Edits to a minibinder against a helicase-associated domain protein

The target was a helicase-associated domain-containing protein from an Acidobacteriota bacterium, possibly a single domain of it. Its site was a largely helical surface with adjoining loops.

Target sequence: MQTRPHCTADCTGNKSNGDRLTKIAFVWHLIKEAHKRGIEETRKYRKKHGTANCPVKYITADGYRLGEWQSRIKQRRKKRKLSPKTIKELETLGFEWGKRQESRLKD

Starting 80-residue minibinder: SEEEIKKFVKEEAKKEAARNDNWNSVMANVIDRAMDKYLENPDPDDEEFIKKFLEKHIDIFSKVVNKVMAKKKAAKKKKQ

The predicted pose of the binder on its target:
Amino acid sequence: MQTRPHCTADCTGNKSNGDRLTKIAFVWHLIKEAHKRGIEETRKYRKKHGTANCPVKYITADGYRLGEWQSRIKQRRKKRKLSPKTIKELETLGFEWGKRQESRLKD
Amino acid sequence: SEEEIKKFVKEEAKKEAARNDNWNSVMANVIDRAMDKYLENPDPDDEEFIKKFLEKHIDIFSKVVNKVMAKKKAAKKKKQ
């Protein structure tokens, strides 16, 4: 059986084991950039709307689902799975962690 | 267990692919959800834990997401 993509090396895909390290690096890059993007879009939202917290269904003009990102970030904070650096960056923007957070308790 | 995470990744990839055509976005979101479930510290600022997690499971992520995206493309053609 002859295939249109009659390529020698890439026909099996498994020869990309060297590419395994490349995939890890690329995927790591995607994860880092998505995180940076969420913070930047939060900053833009605050500048435009006066508050850092957007609706859960909010999507930026170019398709970034910021509302879902913020929801996941709140869940990570609640589970104590959010780094101090990220917490600081968002609190500097005035980001609120939710009504049940002690941010309003004046303590 | 690897079989447990493989099932999880498959289900999350199906959900994400239903609303997203971008492979990069599907991959990033699926992995983010897997990190939330299986990794104690999923914040990208903690590079070491995430890289170890990726090194352990990257073949599952890429294989499963590629299959799901390929099935999506094939299903799109069935409307002819």

On the target, hydrophobic Ile24, Phe26, Val27, Trp28, Leu30 and Ile31 shared the site with basic Arg20, Lys23, Arg65, Arg72, Arg76 and Lys81, acidic Glu68, and polar Ser83 and Thr86. All structures and binding outcomes described here were computed, not measured. Each mutant was made from, and compared with, the best design so far, termed the incumbent.

Given D45G+E47L+E55Y, the model expected greatly diminished binding. The binder's loop residue Asp45 had hydrogen-bonded to target Ser83 and Thr86, while Glu47 and Glu55 in helix 3 had rested on target Trp28 and Ile24, respectively. The mutant could not be placed reliably, so its contacts were unknown. Removing three acids may have suited this basic target poorly.

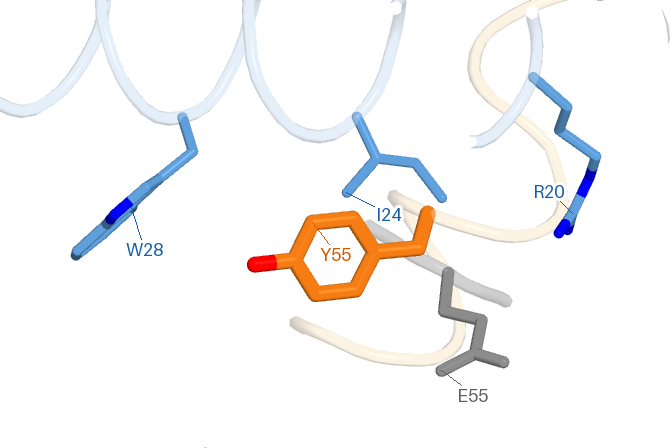
E55Y is overlaid on the earlier pose near target Arg20, Ile24 and Trp28, with the old side chain gray, the new one orange and target residues blue. Throughout, dashed lines are the polar contacts of just the one model drawn; the discussion ignores those that don't recur across predictions.

For R19H+D43E+D45P+E47Q, the predicted verdict was unfavorable. In binder helix 1, His19 lacked the salt bridge from Arg19 to target Glu68. In the binder loop, Glu43 and Pro45 gave up the hydrogen bonds to target Ser83 and Thr86, although Gln47 stayed on target Trp28. Either polar loss could have contributed.

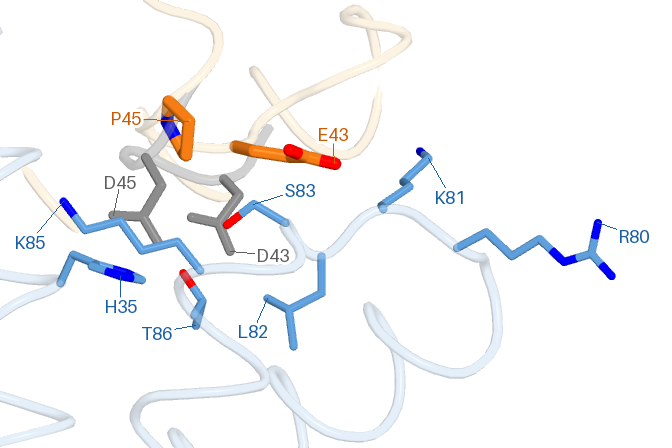
D43E+D45P is shown with target Lys81, Ser83, Lys85 and Thr86.

Following R19Q+D32F+E55R, the binder was predicted to bind more weakly. In helix 2, Phe32 traded the aspartate's salt bridges with target Arg72 and Arg76 for packing against target Ile31 and Ala34. Binder Gln19 lost the bridge to target Glu68, while Arg55 retained its predecessor's contacts. The added packing apparently did not repay the lost charge pairs.

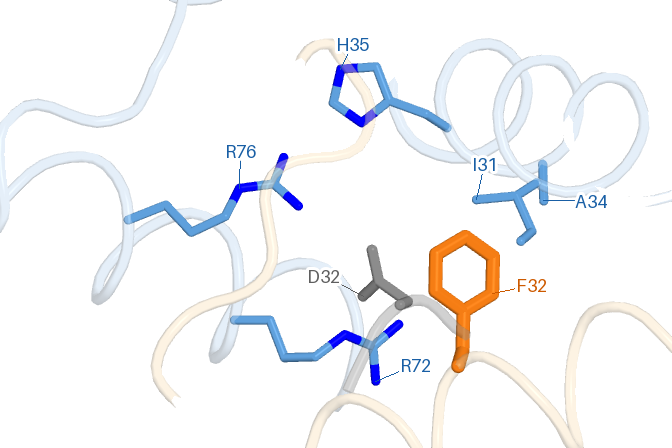
D32F is shown with target Ile31, Ala34, Arg72 and Arg76.

The binder bearing N24L+K51R held the target far worse than the incumbent in the model. In helix 2, Asn24 had touched target Phe26 and Leu30, but leucine reached only Phe26. In helix 3, Lys51 had lain against target Trp28, whereas arginine found no stable partner. Binder Asn29 also lost its hydrogen bond to target Arg72.

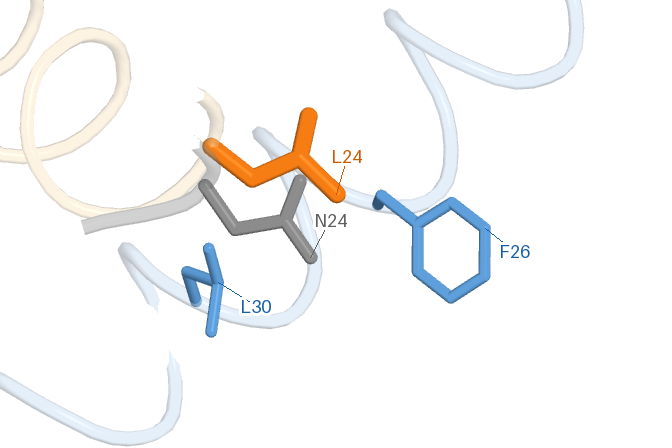
N24L is shown with target Phe26 and Leu30, the old binder overlaid on the new pose.

K15R+I50V+S62M was predicted to enhance binding and became the incumbent. In helix 3, Val50 kept the contact with target Trp28 and Met62 that with target Lys23, while binder position 15 still had no steady partner. Binder Met27 and Ala28 gained packing on target Leu30. Methionine may have suited the lysine's aliphatic stem better than serine, but no edit was tested alone.

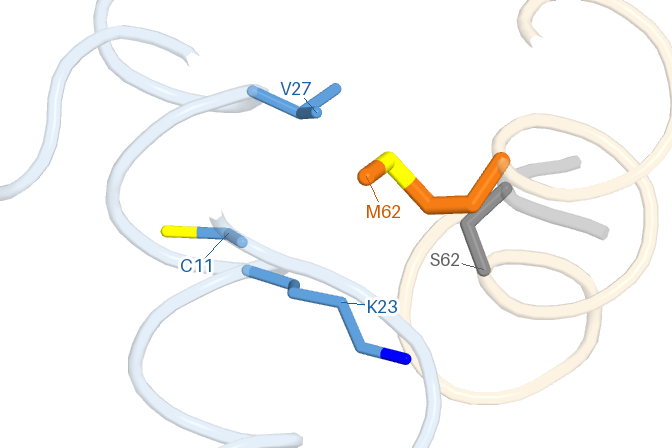
S62M is shown with target Cys11, Lys23 and Val27.

Given the loop edits N41A+P42E+D43N+D45E, the model expected improved binding, and all four were carried forward. Binder Asn43 relinquished the hydrogen bonds to target Ser83 and Thr86. Binder Glu45, however, bonded to target Thr86 and to both backbone and side chain of Ser83, where Asp45 had bonded only to Thr86. Its extra methylene probably helped it reach. Binder Ala41 and Glu42 only grazed the target, whereas Pro42 had packed against it.

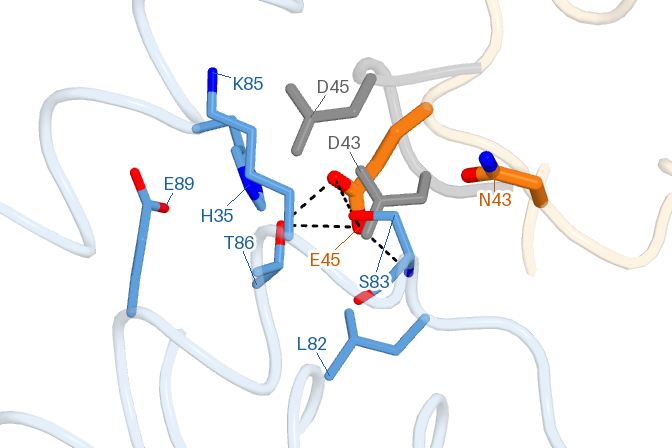
D43N+D45E is shown with target His35, Ser83, Lys85 and Thr86.

For R19K+E47N+E55Q, the computed verdict was strongly unfavorable. Binder Lys19 kept the bridge to target Glu68 but stopped packing against target Arg65, and binder Glu45 lost its bond to the backbone of target Ser83. Both new amides preserved the earlier contacts, so reduced negative charge may also have mattered.

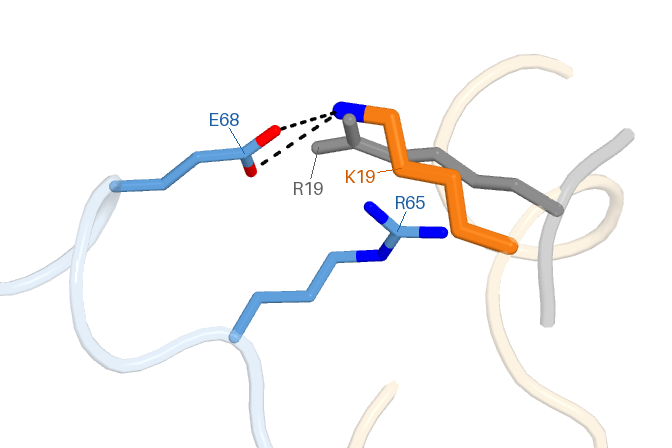
R19K is shown with target Arg65 and Glu68.

Following D32T+M35N+L39D, modelled binding was weaker. Neutral Thr32 of the binder could not form salt bridges with target Arg72 and Arg76, and polar Asn35 lost the methionine's contact with target Ile31. Binder Asp39 kept the backbone hydrogen bond to target Lys81, suggesting that the cost arose in helix 2.

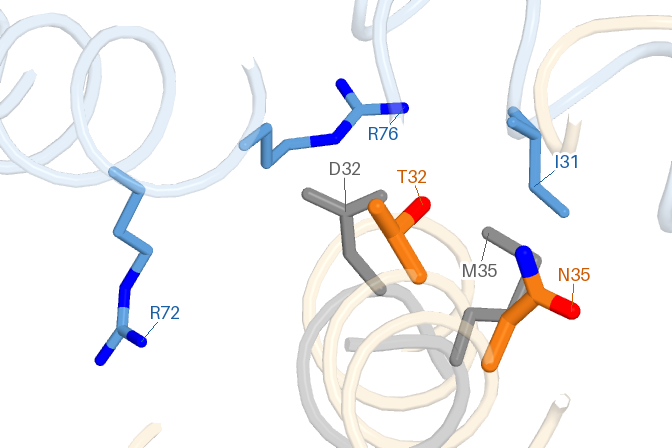
D32T+M35N is shown with target Ile31, Arg72 and Arg76.

The binder bearing I31V+E40K was predicted to hold the target better than the incumbent and replaced it. Its Val31, like the isoleucine before it, met target Val27 and Ile31, and its Met27 gained contact with target Val27. Lys40, in the binder loop, merely brushed target Lys81. The smaller valine may have let helix 2 settle, although the contacts changed little.

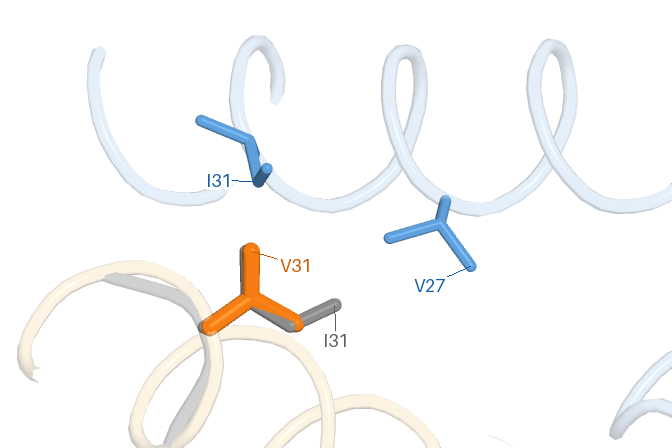
I31V is shown with target Val27 and Ile31.

E45A+N66K was predicted to reduce binding sharply. Binder Ala45 had no carboxylate to accept hydrogen bonds from target Ser83 and Thr86. Position 66 in helix 3 made no lasting contact before or after, so the loop edit was the likelier cause.

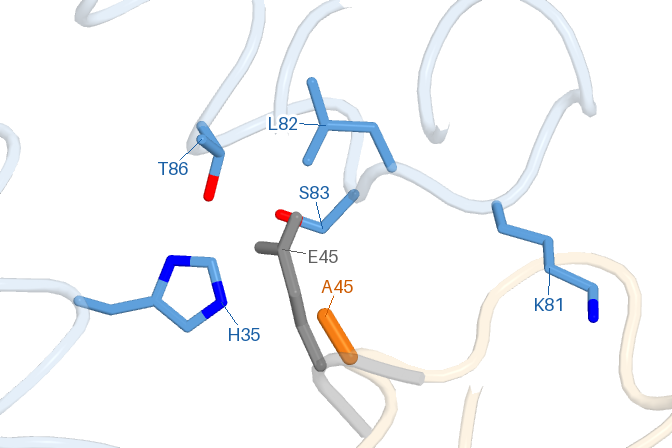
E45A is shown with target Lys81, Ser83 and Thr86.

Given N24L+A28K+L54V, the model expected much diminished binding. In helix 3, Leu54 had spanned target Ile24, Val27 and Trp28, but the shorter valine missed the tryptophan. Binder Lys28 brought a positive charge near target Arg72, a plausible source of repulsion. Binder Leu24 this time touched both target Phe26 and Leu30, so lost packing there could not explain both Leu24 mutants.

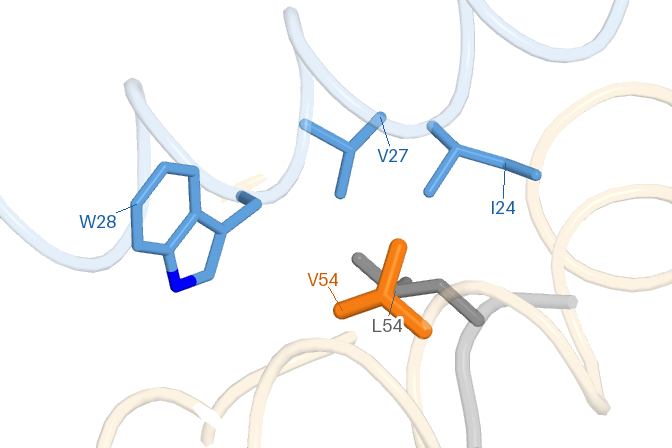
L54V is shown with target Ile24, Val27 and Trp28.

For E42R+D46E+E47W, the predicted verdict was unfavorable. In the binder loop, Arg42 replaced a marginal acid with a positive charge near target Arg76, and Glu45 lost part of its hold on target Ser83. Binder positions 46 and 47 met target Trp28 much as before. Repulsion may have unsettled the loop.

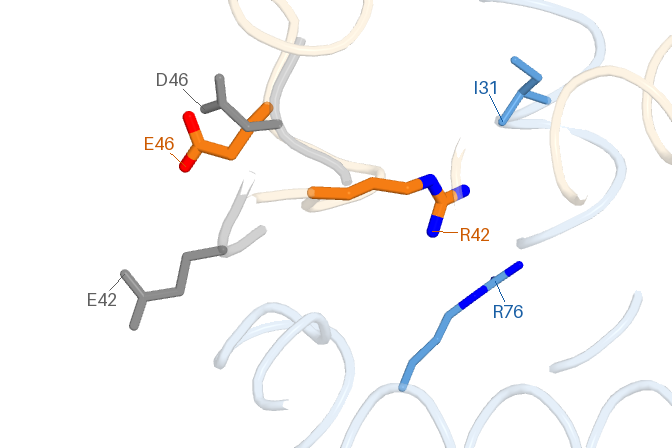
E42R+D46E is shown with target Ile31 and Arg76, the old binder overlaid on the new pose.

Following N24W+V31I+V50W, the binder was expected to bind far more weakly. Its Asn24 had contacted target Leu30, its Val31 target Val27 and Ile31, and its Val50 target Trp28. No dependable arrangement emerged for the mutant, so crowding by the two tryptophans remained a conjecture.

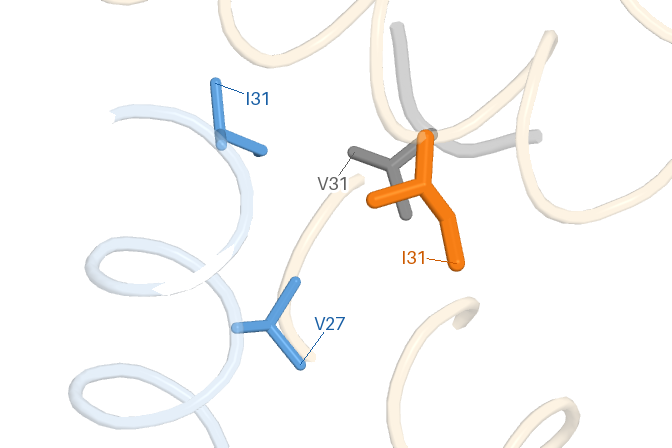
V31I is overlaid on the earlier pose near target Val27 and Ile31.

The binder bearing R19Y+D32T held the target less well than the incumbent in the prediction. Its Tyr19 lay against target Arg65 and its Thr32 against target Arg72, but the salt bridges to target Glu68, Arg72 and Arg76 were gone. Neutral packing again seemed a poor substitute for paired charges.

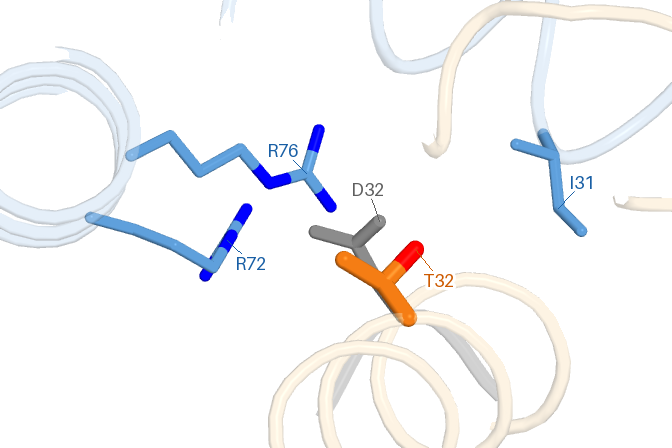
D32T is shown with target Ile31, Arg72 and Arg76.

R19Y+D36R+E55D+D59T was predicted to reduce binding greatly. In helix 2, Arg36 exchanged a salt bridge with target Arg76 for a like-charge encounter with target Arg72. Binder Thr59 offered target Arg20 only a hydrogen bond, although binder Asp55 took over that salt bridge. Binder Tyr19 lacked the bridge to target Glu68, and the binder shifted on the target, perhaps because its charges matched less well.

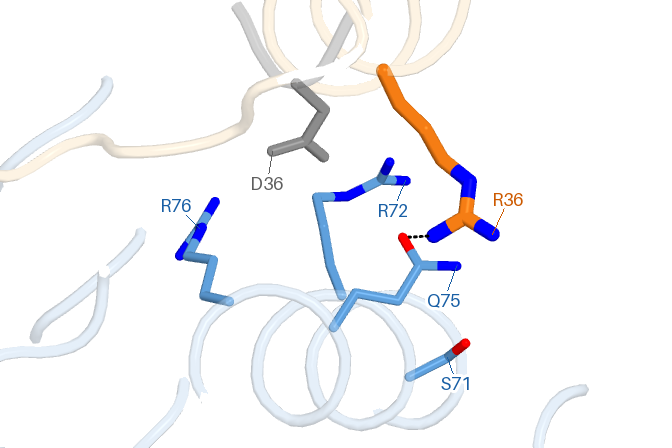
D36R is shown with target Ser71, Arg72, Gln75 and Arg76.

Given W23N+N29W+L54Y, the model expected severely diminished binding. In helix 2, Asn23 lost the tryptophan's packing on target Phe26, while Trp29 met target Glu68. Binder Tyr54 retained target Trp28 but not Ile24 or Val27, suggesting that its ring fitted less well than leucine. The binder moved, and its Glu45 lost hydrogen bonds to target Ser83 and Thr86.

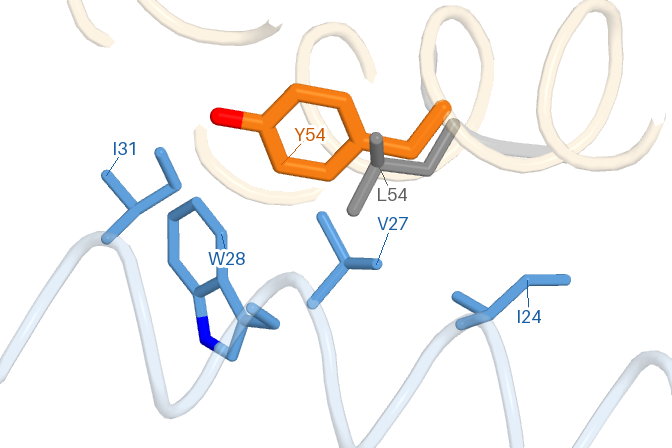
L54Y is shown with target Ile24, Val27, Trp28 and Ile31.

For R19Q+D32E+L39Y, the computed verdict was strongly unfavorable. Binder Glu32 preserved both salt bridges, but Gln19 had none with target Glu68, and Tyr39 lost the backbone bond to target Lys81. Binder Val31 and Met35 also parted from target Val27 and Ile31, respectively. Keeping the charge at position 32 apparently could not offset these changes.

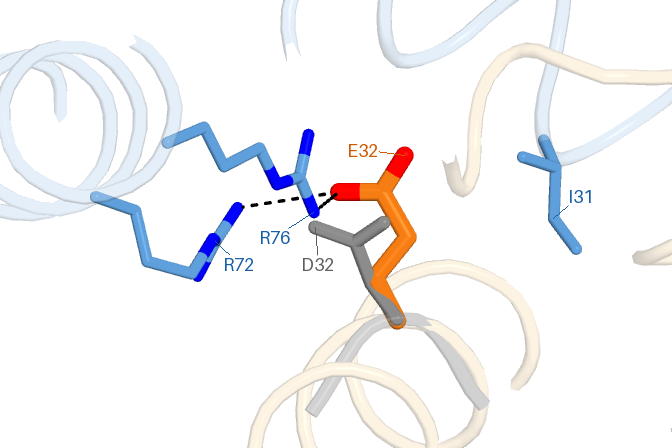
D32E is shown with target Ile31, Arg72 and Arg76.

The best design overall combined K15R+I50V+S62M, N41A+P42E+D43N+D45E and I31V+E40K. It had a confidently modelled interface and was predicted to bind far better than the starting design.

Final sequence: SEEEIKKFVKEEAKREAARNDNWNSVMANVVDRAMDKYLKAENPEDEEFVKKFLEKHIDIFMKVVNKVMAKKKAAKKKKQ

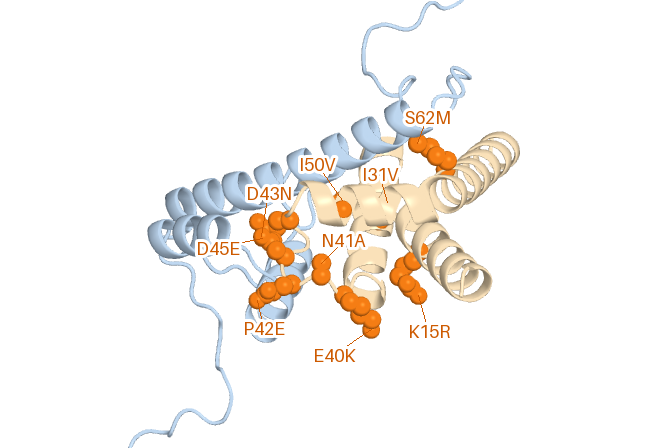
The final complex is shown with the target pale blue, the binder pale orange and side chains that differ from the start as orange spheres.

Because edits always came in groups, preferences at single positions were inferred. The predictions favored close nonpolar coverage of the target helix from Lys23 to Ile31, supplied by binder Trp23, Met27, Ala28, Val31, Met35, Val50, Leu54, Ile58 and Met62. At position 54, leucine reached more of this surface than valine or tyrosine. Around that core, they favored binder Asp32 facing target Arg72 and Arg76, binder Asp36 and Asp59 facing target Arg76 and Arg20, respectively, binder Arg19 paired with target Glu68, and binder Glu45 bonded to target Ser83 and Thr86. They disfavored mutants that removed these charged anchors, placed positive charge at binder positions 28, 36 or 42 near the target's arginines, or put bulky aromatics at binder positions 24, 50 and 54.